The target is a bacterial ACT domain-containing protein. Its binding site is a largely hydrophobic surface formed by beta strands and the neighbouring helices and loops.

Target sequence: MGSETTREPDHGPVRQFSIFVENKVGRLNELVQSLGSADVHIMALCLVDTTDSTIIRIVVDYPERAEAVLNEHNFAHDDVPVVAIELQSESQLKDVTSILLKAEINIHYVYPFLFRPNGRYGLVVRTEAQELAASVLATHGITVIGRGDIAR

The binder is a nanobody with this starting sequence: EVQLVESGGGLVKPGGSLRLSCAASGFAFGLVFMAWFRQAPGKEREFVSAIDILEKTHYADSVKGRFTISRDNAKNSLYLQMNSLRAEDTAVYYCAALNFGAASGSSPELYSYWGQGTLVTVSS

Predicted starting complex, target first:
């Protein structure tokens, strides 16, 4: 069966899971192993260290499947919308920040994709007003990546 | 092949300044989270400073206000300007790169690539 037909619908904002763990080394390995066993790939990963805990942020190819894994393995998590974009070059990053600044949209954080959807640079962007941010970026010629572009 | 090469270390008197450089190659430097760590004799490697791809900076409390991290993406270089140096700043300073995203990253085991280090000695 392994075909493109297992791809999730290209609908709605890209989902990021924010996963809350106390033991970052052991739990990250457990997360990676558990997702791999369910044939879910981490497409983007960001770690936020604190003294006693870690937030693991991931974007995956099959978020519904990933959510089932997180629930089964008792990973405390939130599901937050993010904007995913494709850059043609590193220099476009300043265009992204300038566009959002001019639109008065605050950027909370940015991190790169591990796997490039079309062999180009991918970024996850968390902002205020996610839908407006996506619209403004698209209007200014920045390629906005949907769920279907991330899957497989 | 990823390479990180530090330079700029040396002997300096208390109250003095040094600027460390890290030349990076083998990856898309402008899209990588970069950091400085240091290791004093007999101690564990400790976080000094980090800078993300938006040039947002982070500092250990012990260096805040005295050290400034910066990056020059056109030259694939990371810098650490160290002012008001003190004896406790004596250490080998390491440049490090994280091959995935981070908003903060103070734990040395998170970093995939390390330089060889440059020695900074602060003594009268």
């Amino acid at each position: 069966m392994g075909s493109e037909t297992t791809r999730e619908p290209d609908h709605g904002p890209v989902r990021q899971f924010s996963i809350f763990v106390e033991n970052k080394v052991g739990r990250l390995n457990e997360l990676v192993q558990s997702l791999g066993s369910a044939d879910v790939h981490i497409m983007a990963l960001c770690l936020v260290d604190t003294t006693d805990s870690t937030i693991i942020r991931i974007v995956v190819d099959y978020p519904e499947r990933a959510e089932a894994v997180l629930n089964e393995h008792n990973f405390a998590h939130d599901d937050v919308p993010v904007v995913a974009i494709e850059l043609q070059s590193e220099s476009q990053l300043k265009d992204v920040t300038s566009i959002l600044l001019k639109a008065e949209i605050n950027i909370h954080y940015v991190y790169p994709f591990l796997f490039r959807p079309n062999g180009r640079y991918g970024l996850v962007v968390r902002t205020e007003a996610q839908e407006l941010a996506a619209s403004v970026l698209a209007t200014h010629g920045i390629t906005v990546i949907g769920r279907g572009d991330i899957a497989r | 092949e990823v390479q990180l090469v530090e330079s700029g270390g040396g002997l300096v008197k208390p109250g003095g300044s040094l600027r460390l450089s890290c030349a990076a190659s083998g990856f898309a430097f402008g899209l990588v989270f970069m950091a400085w760590f240091r290791q004093a004799p007999g101690k564990e490697r400790e976080f000094v400073s980090a800078i993300d791809i938006l040039e947002k900076t982070h500092y250990a409390d012990s260096v805040k206000g005295r050290f400034t991290i910066s990056r020059d993406n056109a030259k694939n270089s990371l810098y650490l300007q160290m002012n008001s140096l003190r004896a406790e700043d004596t250490a080998v300073y390491y440049c490090a790169a994280l091959n995935f995203g981070a908003a903060s990253g103070s734990s040395p085991e998170l970093y995939s690539y390390w330089g060889q280090g440059t020695l900074v000695t602060v003594s009268s």

Both chains are numbered sequentially, with no antibody numbering scheme. All structures and binding outcomes here come from computational prediction, and none is measured in an experiment.

At the start, the binder's CDR1 loop lies against target Glu90 and Tyr121, CDR2 meets target Leu93 and Val110, and CDR3 follows the target strand from Leu45 to Asp49. Each round mutates the template, meaning the best binder so far, and is compared with it.

## Round 1

What happens with leucine in place of Phe100 and glutamate in place of Ser106, both in CDR3?

The variant is predicted to bind worse. In the template, Phe100 rests against target Leu45, Leu47 and Leu114, while Ser106 grazes target Asp49. The variant cannot be placed reliably. Reduced hydrophobic contact and repulsion between acidic side chains are both plausible, but this pair cannot separate them.

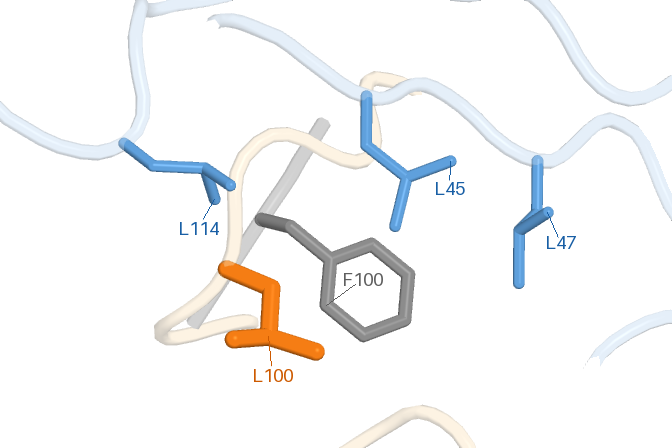
Leucine (orange) in place of binder Phe100 (gray), with target Leu45, Leu47 and Leu114 in blue. The close-ups each come from a single predicted structure, whose polar contacts are dashed; the discussion ignores those that don't recur across predictions.

## Round 2

How does serine in place of Ala102, in CDR3, fare?

Predicted affinity is lower. Ala102 makes only light contact with target Cys46 and Leu47, but both its neighbours form backbone hydrogen bonds to that strand. The variant's position is uncertain, so disruption of this pairing by the added hydroxyl is only a possibility.

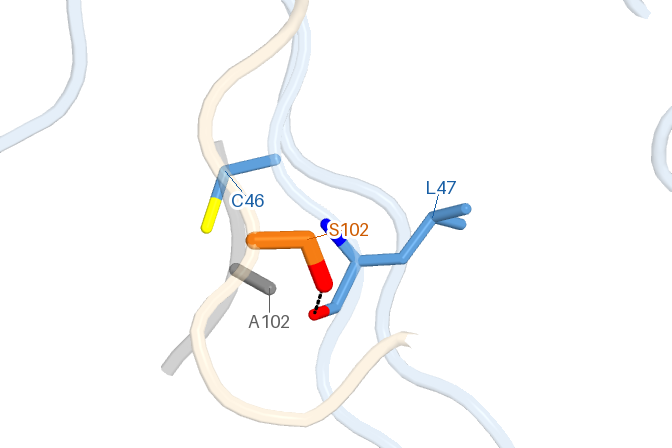
Serine in place of binder Ala102, beside target Cys46 and Leu47.

## Round 3

In CDR1, what does serine in place of Ala28 do?

The predicted effect is negative. The alanine's methyl group sits against target Tyr121. No dependable arrangement emerges for serine, though a polar hydroxyl may suit that aromatic surface less well.

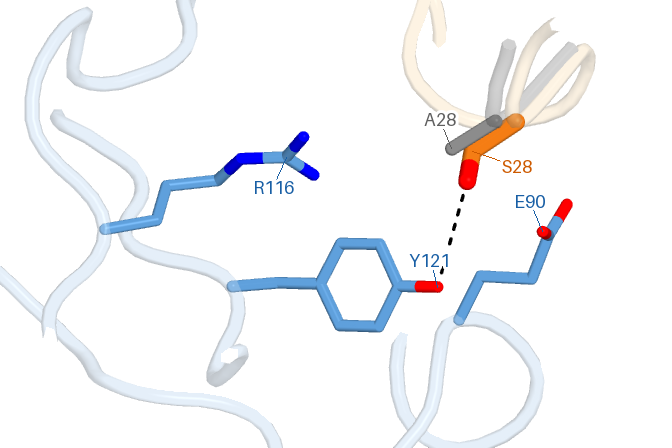
Serine in place of binder Ala28, with target Glu90, Arg116 and Tyr121.

## Round 4

What follows from glycine in place of Leu31, also in CDR1?

This design is predicted to bind worse. Leu31 lies against target Glu90 and Tyr121, and glycine has no side chain to fill that space. The new complex is uncertain, but lost packing and a looser loop are reasonable explanations.

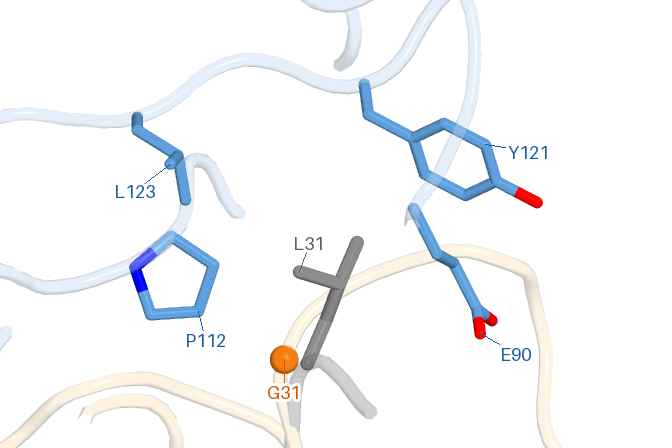
Glycine in place of binder Leu31, overlaid on the template's pose with target Glu90, Pro112, Tyr121 and Leu123.

## Round 5

What is the effect of lysine in place of Phe29 in CDR1, with histidine in place of Ser104 in CDR3?

Together they lower predicted affinity. Phe29 only brushes target Glu90, whereas Ser104 hydrogen bonds to the backbone of target Asp49. Histidine may not fit that bond's geometry, or losing the phenylalanine may unsettle CDR1. With no trustworthy structure, the cause stays open.

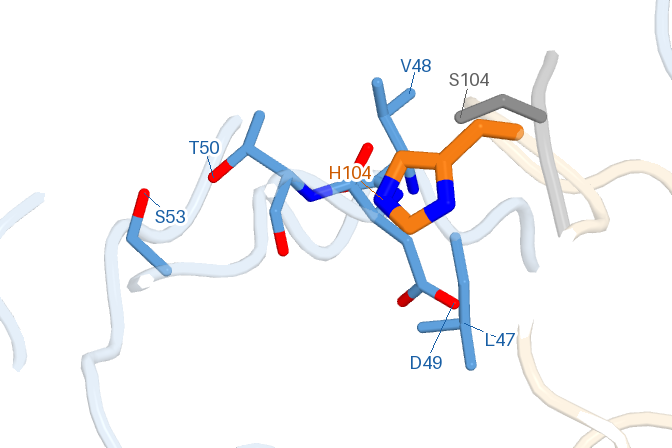
Histidine in place of binder Ser104, overlaid on the template's pose near target Val48, Asp49 and Thr50.

## Round 6

How does the binder respond to phenylalanine in place of Ile53 in CDR2 and tyrosine in place of Ser104?

It is predicted to bind worse, so the starting design remains the template. Ile53 contacts target Leu93 and Val110, and Ser104 supplies the bond to target Asp49. Either rigid ring might crowd its site, but the variant's placement is unclear and neither mutation is isolated.

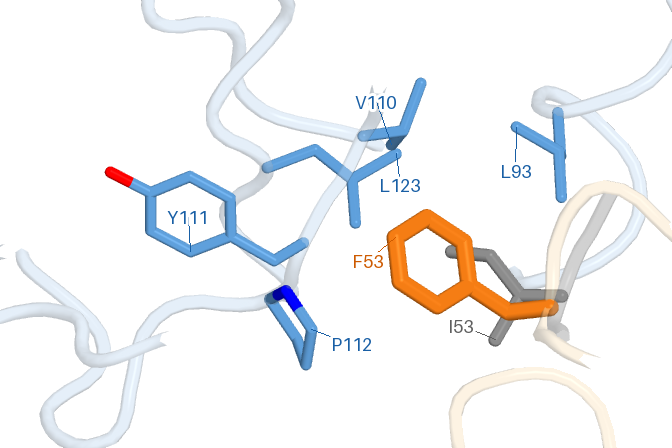
Phenylalanine in place of binder Ile53, overlaid on the template's pose with target Leu93, Val110 and Leu123.

## Round 7

What comes of phenylalanine in place of Leu31 together with arginine in place of Ser106?

The predicted effect is positive, and both mutations enter the template. Phe31 keeps the contacts with target Glu90 and Tyr121 and also reaches Leu87 and Ser89. Arg106 has no consistent partner, where serine lightly met target Asp49, and binder Ser107 loses its hydrogen bond to target Lys24. The ring's wider reach is a tempting explanation, but a paired change cannot assign credit.

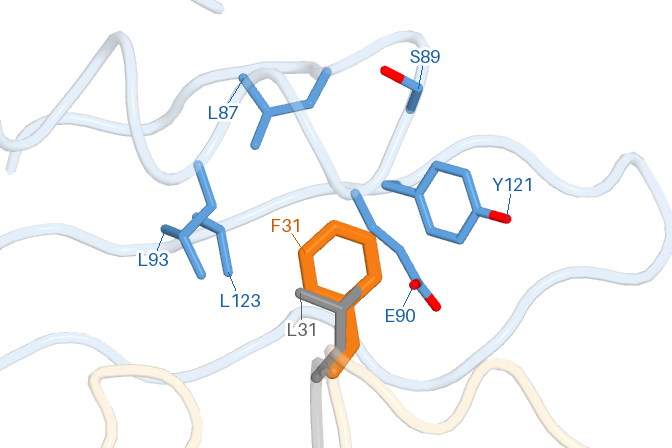
Phenylalanine in place of binder Leu31, among target Leu87, Ser89, Glu90 and Tyr121.

## Round 8

With Arg106 retained, what does leucine in place of Phe31 do?

Predicted affinity is higher, and this becomes the template. Leu31 gives up target Leu87 and Ser89, keeps Glu90 and Tyr121, and gains Leu93. Leucine may simply fit this hydrophobic spot better than a broad ring.

The template now differs from the start only by Arg106, so that mutation accounts for the predicted gain so far, although its contacts do not show why.

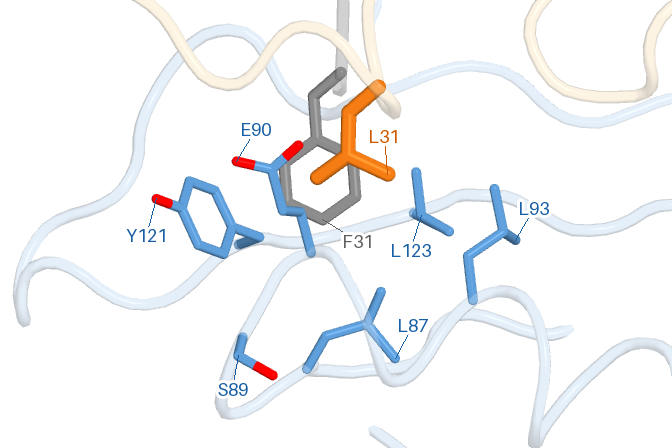
Leucine in place of binder Phe31, with target Leu87, Ser89, Glu90, Leu93 and Tyr121.

## Round 9

What about tyrosine in place of Ala28, with asparagine in place of Gly105 in CDR3?

The pair is predicted to bind far worse and yields no reliable complex. In the template, Ala28 fits against target Glu90 and Tyr121, where tyrosine may be too large. Gly105 has no lasting target contact but may help its loop turn. Either mutation could be responsible.

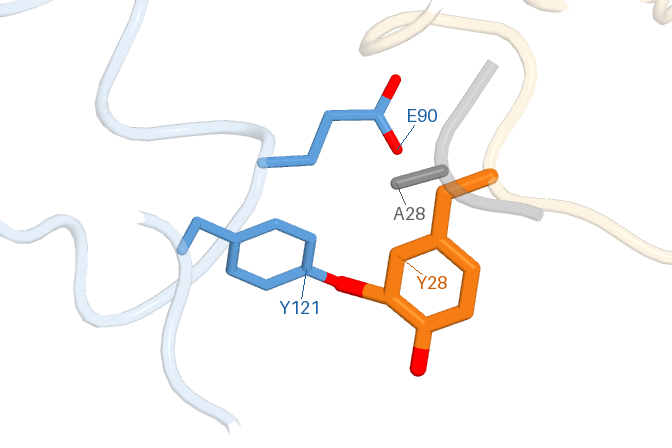
Tyrosine in place of binder Ala28, beside target Glu90 and Tyr121.

## Round 10

How do isoleucine in place of Leu31 and leucine in place of Phe100 perform together?

The predicted effect is strongly negative. The template's Leu31 meets target Glu90, Leu93 and Tyr121, and its Phe100 covers target Leu45 and Leu47. The new contacts cannot be trusted. Both replacements remain hydrophobic, which suggests that shape matters at one or both positions.

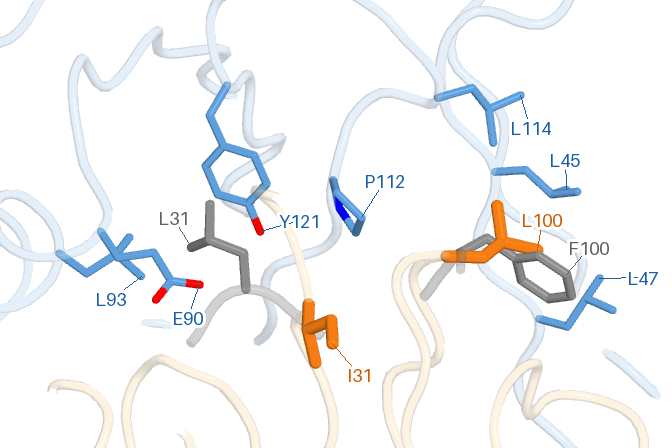
Isoleucine in place of binder Leu31 and leucine in place of binder Phe100, with target Leu45, Leu47, Glu90, Leu93 and Tyr121.

## Round 11

Does methionine in place of Ile53 alter the prediction?

Predicted affinity is about the same, and the template stays. The longer, flexible methionine keeps target Leu93 and Val110 and extends to Tyr111 and Leu123. The cost of ordering that chain may offset the added contact.

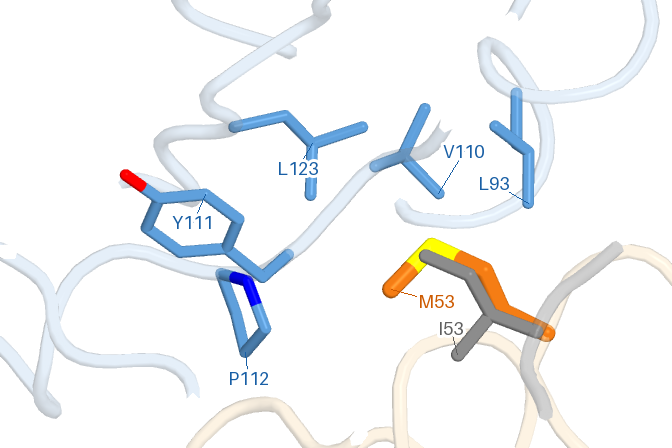
Methionine in place of binder Ile53, with target Leu93, Val110, Tyr111 and Leu123.

## Round 12

What if methionine in place of Ile53 comes with alanine in place of Val32, in CDR1?

The combination is predicted to bind better, and both mutations are carried forward. Met53 again adds target Tyr111 and Leu123, while neither valine nor alanine at position 32 holds a target contact. Since methionine alone is neutral, Ala32 makes the difference, by itself or together with Met53. A smaller side chain may let the loops settle more comfortably.

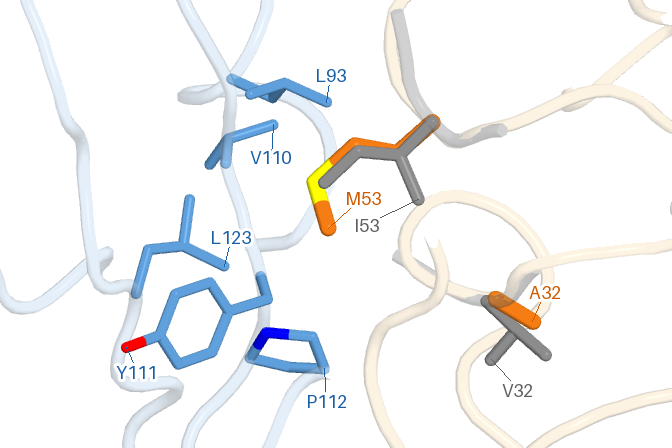
Methionine in place of binder Ile53 and alanine in place of binder Val32, with target Leu93, Val110, Tyr111 and Leu123.

## Round 13

Back in CDR3, what results from glycine in place of Ala102?

Predicted affinity is much lower. Both residues only skim target Cys46 and Leu47, so the contacts do not explain the drop. Glycine may make this strand-pairing segment too flexible. Given serine's result in round 2, the position seems to prefer a small, nonpolar side chain.

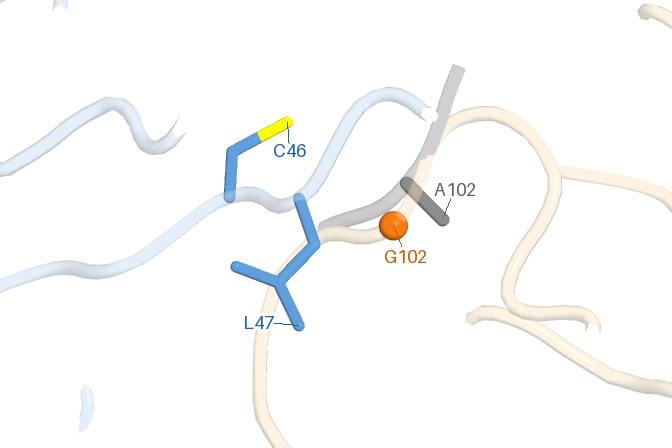
Glycine in place of binder Ala102, beside target Cys46 and Leu47.

## Round 14

What does leucine in place of Phe100 do on its own?

The variant is predicted to bind far worse. Phe100 lies against target Leu45 and Leu47, whereas leucine meets Leu45 and Leu114 and loses Leu47. The broad ring probably covers the target strand better, just where binder Gly101 and Ala103 hydrogen bond to it. This mutation may therefore contribute to the losses in rounds 1 and 10.

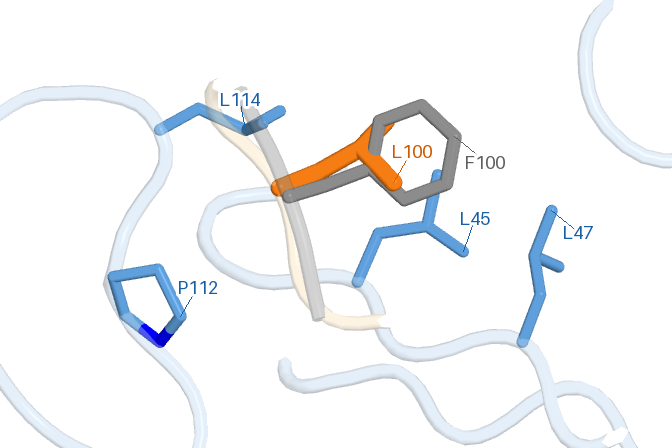
Leucine in place of binder Phe100, with target Leu45, Leu47, Pro112 and Leu114.

## Round 15

One residue earlier in CDR3, how does tyrosine in place of Asn99 fare?

The predicted effect is negative, leaving the template unchanged. Despite its size, tyrosine makes the same marginal contact with target Pro112 and Leu114 as asparagine. The contacts offer no explanation, though asparagine may help shape the loop.

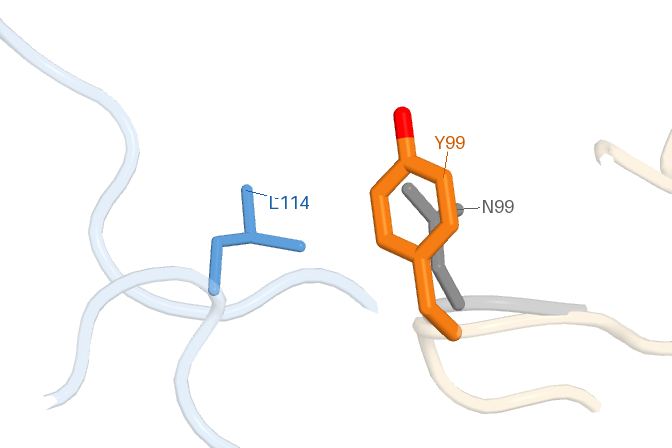
Tyrosine in place of binder Asn99, near target Leu114.

## Round 16

What happens with glycine in place of Arg106?

Predicted affinity is higher, and the mutation is kept. Arginine in this template only grazes target Asp49, as does glycine, and elsewhere binder Leu54 loses contact with target Leu93. Neither observation explains the gain. Because glycine surpasses arginine, a positive charge appears unnecessary here, and loop conformation may matter more.

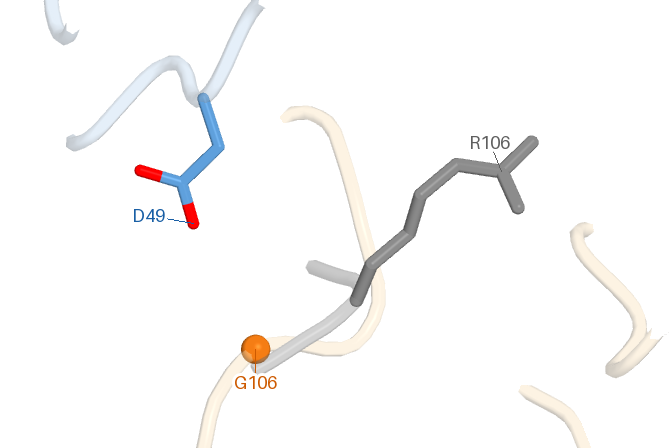
Glycine in place of binder Arg106, near target Asp49.

The best design overall is the one from round 16: EVQLVESGGGLVKPGGSLRLSCAASGFAFGLAFMAWFRQAPGKEREFVSAIDMLEKTHYADSVKGRFTISRDNAKNSLYLQMNSLRAEDTAVYYCAALNFGAASGGSPELYSYWGQGTLVTVSS

It carries alanine in place of Val32, methionine in place of Ile53 and glycine in place of Ser106. It is predicted to bind far better than the start, and its interface is modelled with confidence.

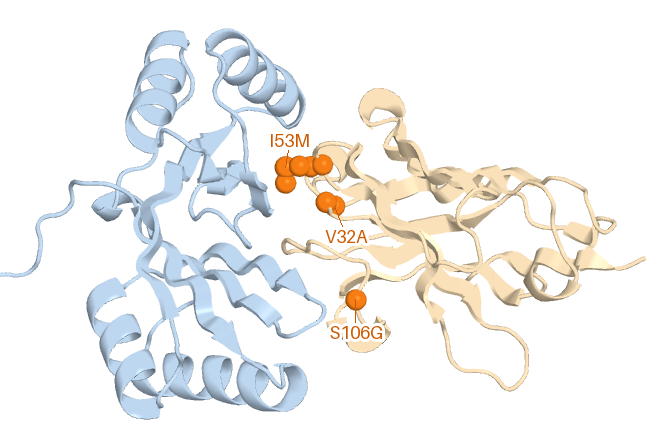
The whole final complex, with the target in pale blue, the binder in pale orange and the side chains that differ from the start as orange spheres.

For this target, the predictions favor a CDR3 that pairs with the target strand, through backbone hydrogen bonds from binder Gly101 to target Leu45 and Leu47, and from binder Ala103 to target Leu47. Alanine is preferred between them at position 102. The binder's aromatic Phe100 covers both target leucines, and its Leu110 adds contact with target Leu47.

Across the rest of the site, the predictions favor nonpolar side chains of suitable size. The binder's small Ala28 sits against target Glu90 and Tyr121, its Gly30 backbone hydrogen bonds to target Glu90, and its Leu31 fits among target Leu93, Tyr121 and Leu123. Methionine or isoleucine at binder position 53 covers target Leu93 and Val110, with binder Leu54 alongside. Alanine at 32, paired with Met53, and glycine at 106 are favored despite little or no target contact.

The predictions argue against leucine at binder position 100, glycine or serine at 102, serine at 28, glycine or phenylalanine at 31, and tyrosine at 99. Bulky rings at 28, 53 and 104 also look unfavorable, though that evidence comes only from paired mutations.